# Molecular recognition of an EthD domain by a helical minibinder

A histidine on a surface helix marks this site on the target, an EthD domain-containing protein from Xylariales. Glutamates, a lysine and hydrophobic residues surround it, and a threonine-bearing loop lies close by.

Target sequence: MAKAERVLRLSGTYYRKEGISEKEFHDFLSHRHGVECAKIHAKYDILKYQMAFNASATQALAKSMKLPYQINNHDLEIEYYFKNVDPLLAISADEDFKALHVECEPYVDLTTTTVTLAWIEMYLEDGKLVNINAEGKSLQPSFEELSDIKVADKPVSKYY

Starting binder, 63 residues: MKPRKPLRMTPELRARLQRLSAHFDRLIAEAERKGHDPDPIIAQGAYAIATSIYEEDEKQNAE

The two are predicted to dock like this:
């Protein structure tokens, strides 16, 4: 059986802008921003692009489950999936993408964004086991294979 | 081989740079007002402006 292919994910967390209702935030992101950004991402080697809304309703549900953990309260996660990081720099330089970043300003607090870049490992998809062989063994690449990531040789300036 | 032309500051490029600069100036001020570290925002703004200039320079020299 073939080993799983390494996939990277960039995940960003966001809060809605002060004074913006949850509905205004969702309407803008779901019906304007996500649509336009998806079109831009489709021009690059992005495998998947999605938004996860941490709505008041789903937060209330999580609280009612009495989970023994701190529950995050950021309003949104945005996730991109790709095979290598080259598209991230290209998308960041895309003029339409930069214009959409400006367009977010009234709706999204862009001053508190945090990100995680990670490789992902899929084990279940649509209710079916994936990347697990008939003997119940993982088909994921080794740690060494996943860690073989080209890193820039030169330091990046504090400001550019 | 053709000599490289100096970048021509077209009205379109100027408007794009002004819009980006104003956007990041507002974000920097907001971060400072809230006590957040503005350095990531400054870096993002620098990259956005530099890449707009670079791409336009390349475009004009390909014409």
């Amino acid at each position: 059986m073939a080993k799983a292919e390494r996939v990277l994910r960039l995940s960003g967390t966001y809060y809605r802008k002060e004074g913006i209702s949850e509905k205004e935030f969702h309407d803008f992101l779901s019906h304007r921003h996500g649509v336009e950004c998806a079109k831009i991402h489709a021009k690059y080697d992005i495998l998947k692009y999605q938004m996860a809304f941490n709505a008041s309703a789903t937060q209330a549900l999580a609280k009612s489950m009495k989970l023994p953990y701190q529950i995050n309260n950021h309003d949104l996660e945005i996730e991109y999936y790709f095979k290598n990081v080259d598209p991230l720099l290209a998308i960041s330089a895309d003029e339409d993408f930069k214009a959409l970043h400006v367009e977010c300003e009234p709706y999204v607090d862009l001053t508190t964004t945090t990100v995680t870049l990670a490789w992902i490992e899929m084990y279940l998809e649509d209710g079916k086991l994936v990347n697990i062989n008939a003997e119940g063994k993982s088909l994921q690449p080794s740690f060494e294979e996943l860690s073989d990531i080209k890193v820039a040789d030169k330091p990046v300036s504090k400001y550019y | 081989m053709k000599p490289r032309k100096p970048l021509r500051m077209t009205p379109e490029l100027r408007a794009r740079l002004q819009r980006l600069s104003a956007h990041f100036d507002r974000l920097i001020a907001e971060a400072e007002r809230k006590g957040h570290d503005p350095d990531p925002i400054i870096a993002q703004g620098a990259y956005a402006i530099a890449t707009s200039i670079y791409e336009e320079d390349e475009k004009q020299n390909a014409e």

All structures and outcomes here were computed, and none was measured in an experiment.

In the starting design, the target's histidine, His101, met His23 and Phe24 from the binder's first helix and Gln44 from its second. The first helix also reached the target loop around Thr111, while the second lay against target Ser92, Ala93 and Lys98. Each candidate was made from the best design so far and compared with it.

## 1. E30D

Predicted affinity following E30D fell sharply relative to the starting design. Glu30, on the binder's first helix, had formed a salt bridge with target Lys17 and rested against Thr111, close to the like charge of Asp109. The variant could not be placed reliably on the target. Aspartate keeps the charge but is one carbon shorter, so reach probably mattered. The swap was dropped.

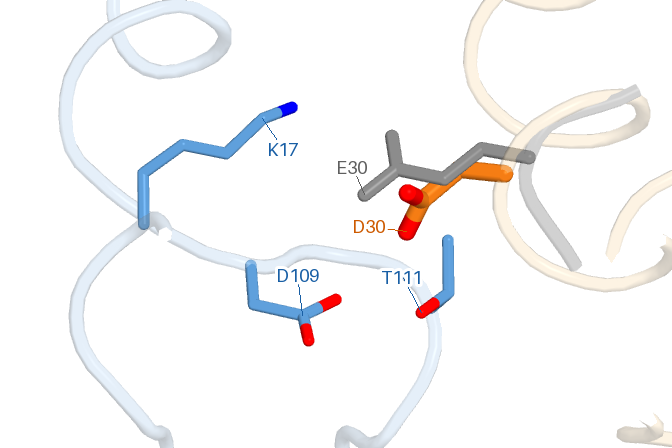
E30D overlaid on the earlier pose, with the old side chain gray, the new one orange, and target Lys17, Asp109 and Thr111 blue. These views use one predicted model apiece and draw its polar contacts as dashes; a bond that most other predictions lack is treated as absent in the text.

## 2. T51Y

After T51Y, the binder was predicted to hold the target more loosely than the starting design did. Thr51, on the binder's second helix, had touched target Ala93 and hydrogen-bonded to Lys98. No dependable binding arrangement emerged with tyrosine, whose ring may have been too large for the space. Threonine stayed.

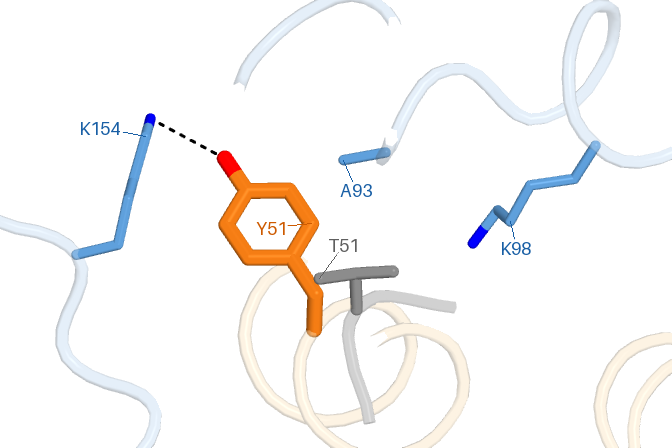
T51Y beside target Ala93, Lys98 and Lys154.

## 3. A46F/T51Y

With A46F/T51Y, modelled binding went far down. Ala46, on the binder's second helix, had only grazed target Tyr159, and the candidate's new contacts were uncertain. The loss exceeded that of T51Y alone, suggesting that a second bulky ring added a penalty of its own. Neither swap was kept.

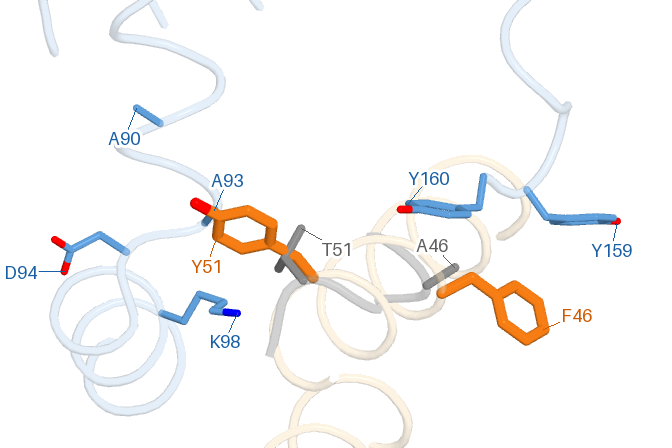
A46F/T51Y overlaid on the earlier pose, near target Ala93, Lys98 and Tyr159.

## 4. R16S/H23M

Computed affinity decreased greatly following R16S/H23M, and the pair was discarded. On the binder's first helix, Arg16 had formed a salt bridge with target Glu95, while His23 had hydrogen-bonded to target His101 and Glu105 and touched Val102. Serine lacks arginine's charge, and methionine lacks histidine's ring and polar nitrogens. Without a trustworthy complex, or either swap alone, the loss could not be apportioned.

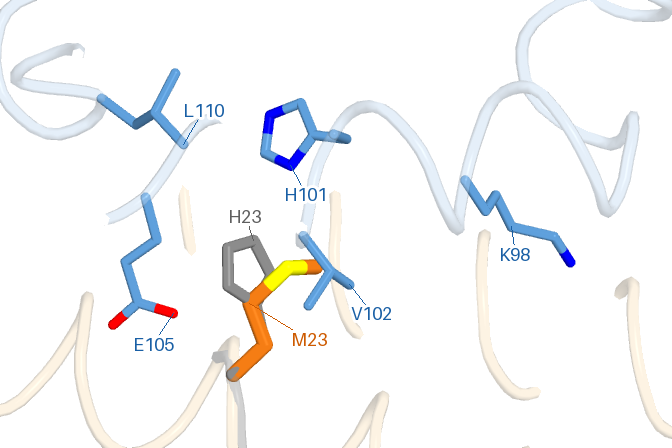
H23M overlaid on the earlier pose, near target His101, Val102 and Glu105.

## 5. E30L/H36T

After E30L/H36T, the binder was expected to grip far more loosely, so the starting design stood. Leucine could not replace the binder's salt bridge to target Lys17, and threonine shortened a binder loop residue that had leaned on target Thr112. Either might have been responsible, and the binding geometry remained unresolved.

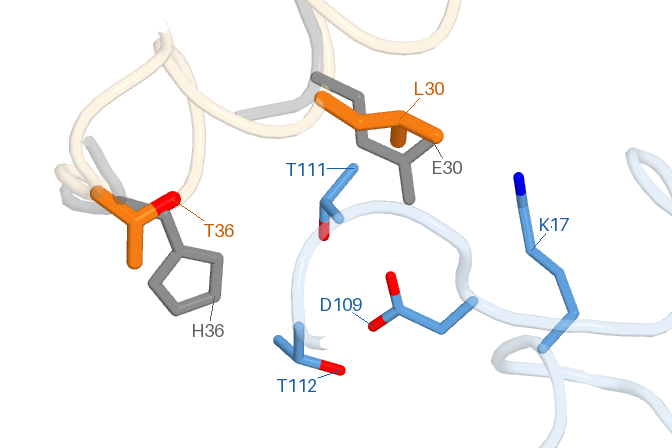
E30L/H36T overlaid on the earlier pose, near target Lys17, Asp109, Thr111 and Thr112.

## 6. R19Q/E30R

Predicted binding dropped steeply with R19Q/E30R, and both swaps were left behind. Arg19, on the binder's first helix, had made no lasting target contact, whereas E30R reversed the charge facing target Lys17. Repulsion was plausible, although the complex was ill defined and R19Q may have contributed.

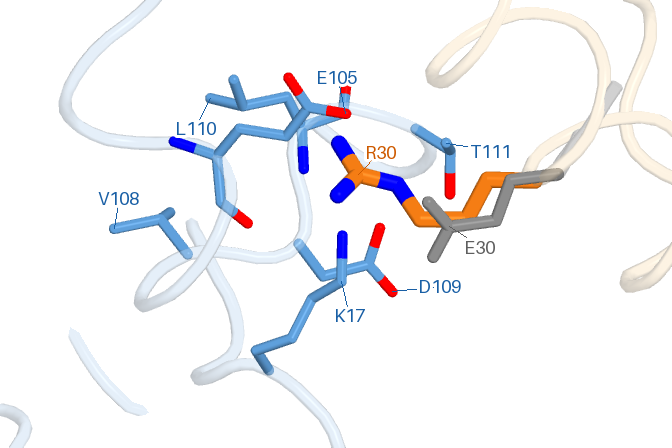
E30R overlaid on the earlier pose, near target Lys17, Asp109 and Thr111.

## 7. H23F/Y47W

Modelled affinity was roughly maintained following H23F/Y47W. Binder Phe23 gave up histidine's hydrogen bonds but still lay against target His101, Val102 and Glu105, and also reached Leu110. On the second helix, binder Tyr47 had hydrogen-bonded to the backbone of target Leu89, while Trp47 bonded to target Ser92 and touched Tyr159.

Elsewhere, binder Thr51 and Tyr54 gained contacts near the target's C-terminus, and binder Phe24 and Gln44 lost theirs with His101. Gains and losses may have cancelled. The starting design remained the best so far.

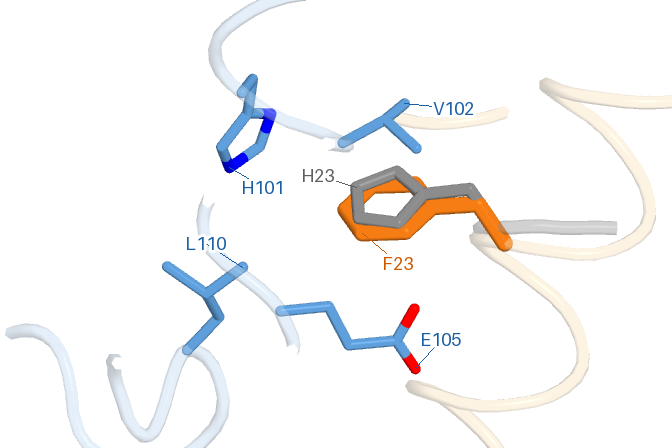
H23F among target His101, Val102, Glu105 and Leu110.

## 8. A48F

After A48F, the binder was predicted to hold the target far more tightly. Ala48, on the binder's second helix, had offered only a backbone hydrogen bond to target Lys98. Phenylalanine preserved that bond and settled against target Ser92, Phe97, Lys98 and His101. Its ring probably filled space that a methyl group had left open, burying aromatic surfaces and the hydrocarbon stem of the lysine.

Binder Leu20, Gln44 and Thr51 also gained packing against target Lys98, His101 and Tyr159, respectively. This candidate became the best design so far.

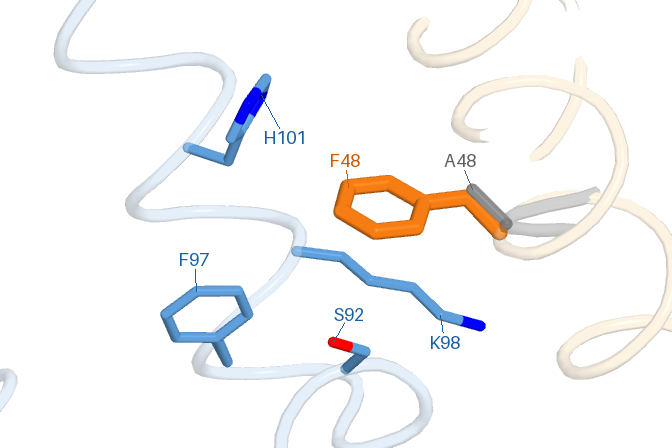
A48F among target Ser92, Phe97, Lys98 and His101.

## 9. E30N/A31E

With E30N/A31E, computed binding fell far below that of the Phe48 design, which was retained. Asparagine removed the charge paired with target Lys17, and glutamate put a larger, charged group where binder Ala31 had met target Thr111. No reliable placement emerged, but an acid one position along apparently did not rescue this pair.

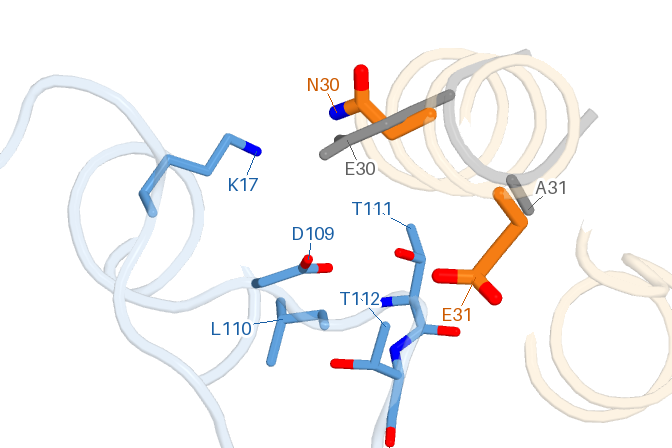
E30N/A31E overlaid on the earlier pose, near target Lys17, Asp109 and Thr111.

## 10. Y47Q

Predicted affinity following Y47Q was about unchanged. Binder Tyr47 had bonded to the backbone of target Leu89 and touched Leu89, Ser92, Ala93, Tyr159 and Tyr160. Glutamine exchanged all this for a hydrogen bond to Ser92, and binder Gln44 stopped packing against target His101. The tyrosine therefore seemed to bring little net benefit despite its broad footprint. The swap was not adopted.

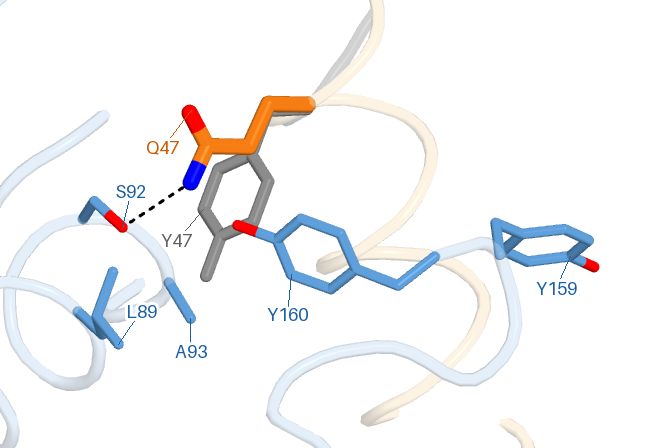
Y47Q beside target Leu89, Ser92, Ala93, Tyr159 and Tyr160.

## 11. F24D/R26P

After F24D/R26P, the modelled hold was much looser, with no well-defined complex, and the pair was set aside. Binder Phe24 had rested on target His101, and binder Arg26 had formed a salt bridge with target Glu105. Aspartate replaced a hydrophobic ring with a charge, while proline removed a cation and may have distorted the first helix. Their effects could not be separated.

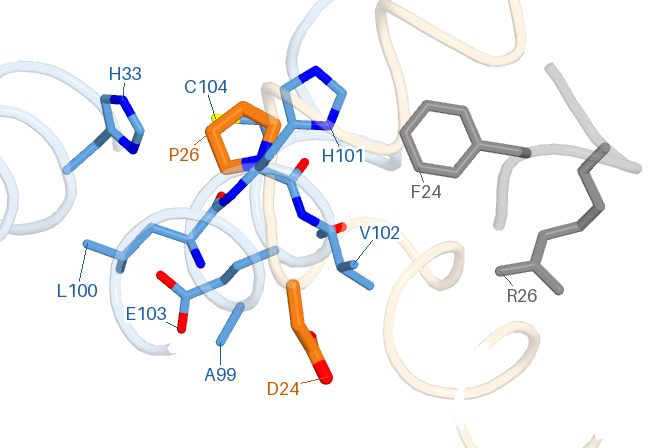
F24D/R26P overlaid on the earlier pose, near target His101 and Val102.

## 12. F48Y

Predicted binding went down with F48Y. Binder Tyr48 kept the backbone bond to target Lys98 and the packing against Lys98 and His101, but lost Ser92 and Phe97. Binder Gln44 also lost its packing against His101. The added hydroxyl probably kept the ring from seating as well, through bulk or the cost of burying a polar group. Phenylalanine stayed.

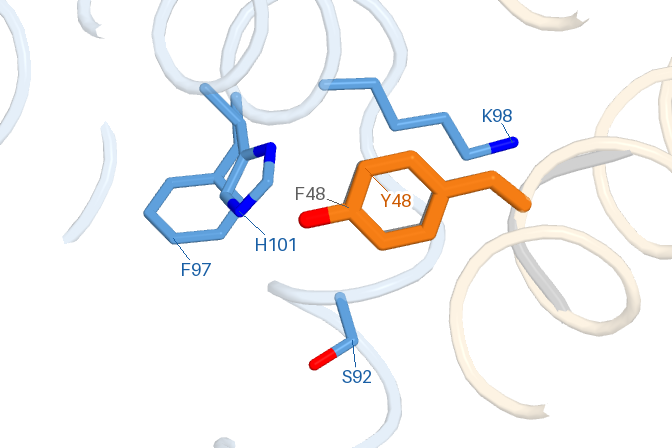
F48Y among target Ser92, Phe97, Lys98 and His101.

## 13. E55N

Computed affinity increased following E55N. Glu55, on the binder's second helix, had made a salt bridge with target Lys158 and a hydrogen bond to Tyr159. Asparagine bonded instead to target Glu95 and the backbone of Ala93. Unlike a carboxylate, an amide can donate hydrogen bonds, which plausibly suited these acceptors.

The gain came although binder Arg16 lost its salt bridge with target Glu95, and binder Gln44 and Thr51 lost some packing. E55N was carried forward with A48F.

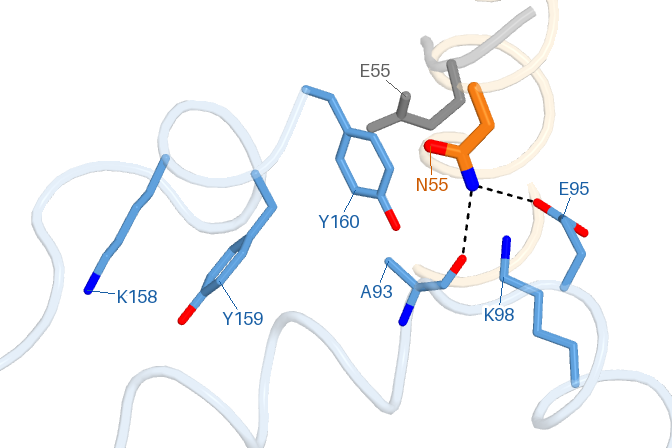
E55N beside target Ala93, Glu95, Lys158 and Tyr159.

## 14. N55R/E58D

After N55R/E58D, the binder was expected to hold about as tightly as the best design so far. Binder Arg55 kept the bond to the backbone of target Ala93, lost that to Glu95 and touched Tyr160. Binder Asp58 just brushed Tyr160, where glutamate had had no regular partner, and binder Gln44 regained its packing against target His101. The result was consistent with a hydrogen-bond donor being useful at position 55. Neither swap was kept.

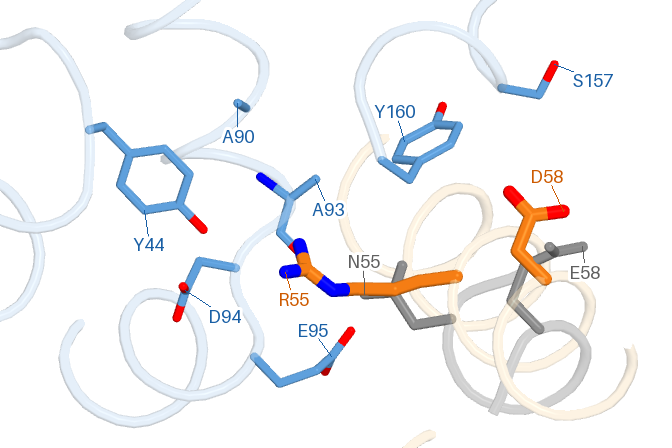
N55R/E58D beside target Ala93, Glu95 and Tyr160.

## 15. Y47D/Y54D

With Y47D/Y54D, modelled binding went up. Binder Tyr47 had bonded to the backbone of target Leu89 and touched Ser92, Ala93 and Val156, whereas aspartate scarcely reached Ser92. Position 54, also on the binder's second helix, had no persistent target contact before or after.

The contacts did not explain the gain. Longer-range electrostatics might have contributed, but neither swap could be credited alone. Both entered the best design so far.

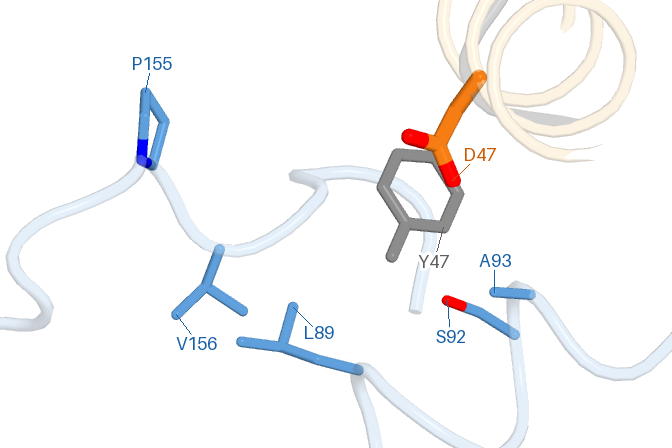
Y47D beside target Leu89, Ser92, Ala93 and Val156.

## 16. H23R

Predicted affinity decreased sharply following H23R, and no credible complex emerged. Binder His23 had fitted against target His101, Val102 and Glu105, hydrogen-bonding to the histidine and glutamate. Arginine might seem a natural partner for Glu105, but the earlier tolerance of phenylalanine, alongside Y47W, suggested that a compact ring mattered more than charge. Histidine was retained.

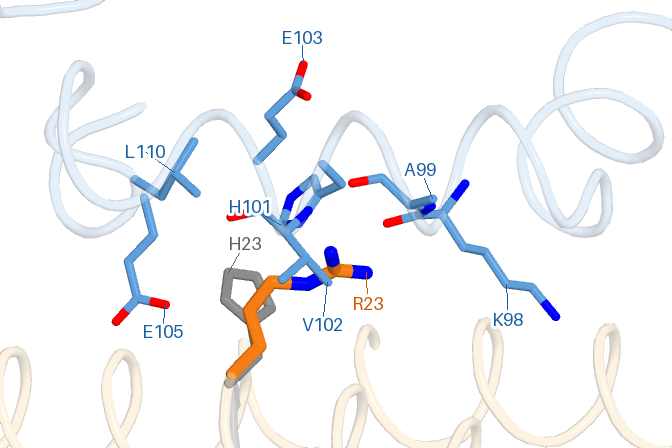
H23R overlaid on the earlier pose, near target His101, Val102 and Glu105.

## 17. I42T

After I42T, the computed grip was far looser and the binder's placement uncertain. Ile42, on the binder's second helix, had not consistently touched the target, so interface contacts offered no explanation. A smaller, more polar side chain may have weakened the binder's own packing. The swap was rejected.

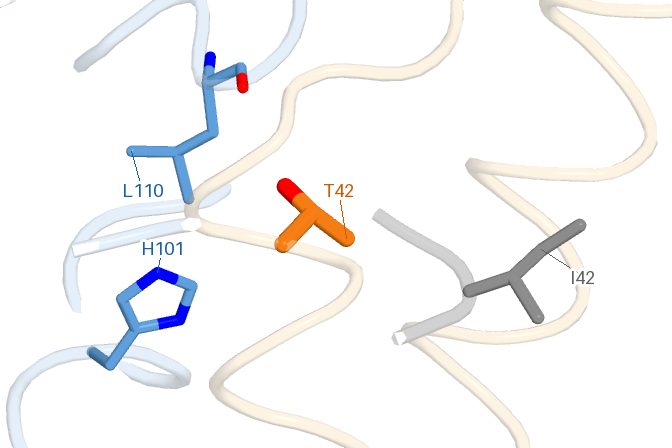
I42T overlaid on the earlier pose, with target His101 and Leu110.

## 18. P40H

Predicted binding stayed about level with P40H. Pro40, early in the binder's second helix, had lain against target Tyr159, while histidine only skimmed Thr111 and Tyr160. Binder Ala43 and Ala46 gained packing against target Tyr160 and Tyr159, respectively, perhaps compensating. Proline was kept.

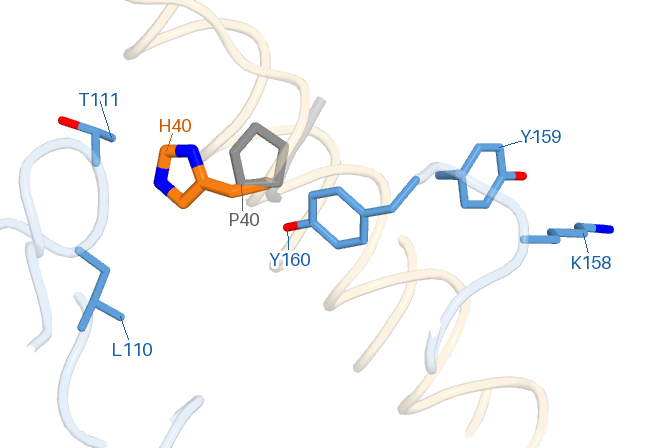
P40H beside target Thr111, Tyr159 and Tyr160.

## The resulting design

The best design overall was candidate 15, carrying Y47D/A48F/Y54D/E55N. Its predicted binding was far stronger than that of the start, and its interface was modelled with confidence.

Final sequence: MKPRKPLRMTPELRARLQRLSAHFDRLIAEAERKGHDPDPIIAQGADFIATSIDNEDEKQNAE

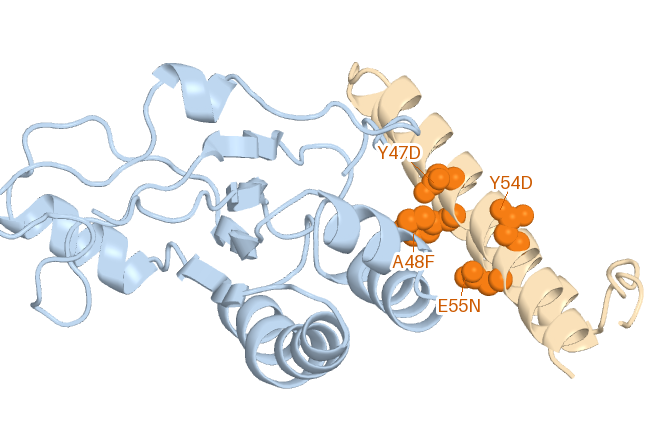
The whole final complex, with the target pale blue, the binder pale orange and side chains that differ from the start as orange spheres.

## What this target wants from a binder

On the binder's second helix, the predictions favored phenylalanine at 48, seated against target Phe97, Lys98 and His101, over alanine or tyrosine. They preferred compact threonine to tyrosine at 51, and a hydrogen-bond donor at 55 able to reach the backbone of target Ala93. Binder position 47 needed no aromatic ring, and aspartates at 47 and 54 were favored as a pair, for unclear reasons.

On the first helix, they favored a ring at 23, beside target His101, and a full-length glutamate at 30, facing target Lys17. Every candidate that replaced this glutamate fared far worse. Binder Arg16, Phe24, Arg26, Ala31 and the loop residue His36 were changed only in unfavorable pairs, so keeping them appeared prudent, though their individual worth remained unknown.

The predictions argued against arginine at 23, added bulk at both 46 and 51, and possibly proline within the first helix. They also favored keeping the binder's hydrophobic Ile42, which mattered even without a lasting contact with the target.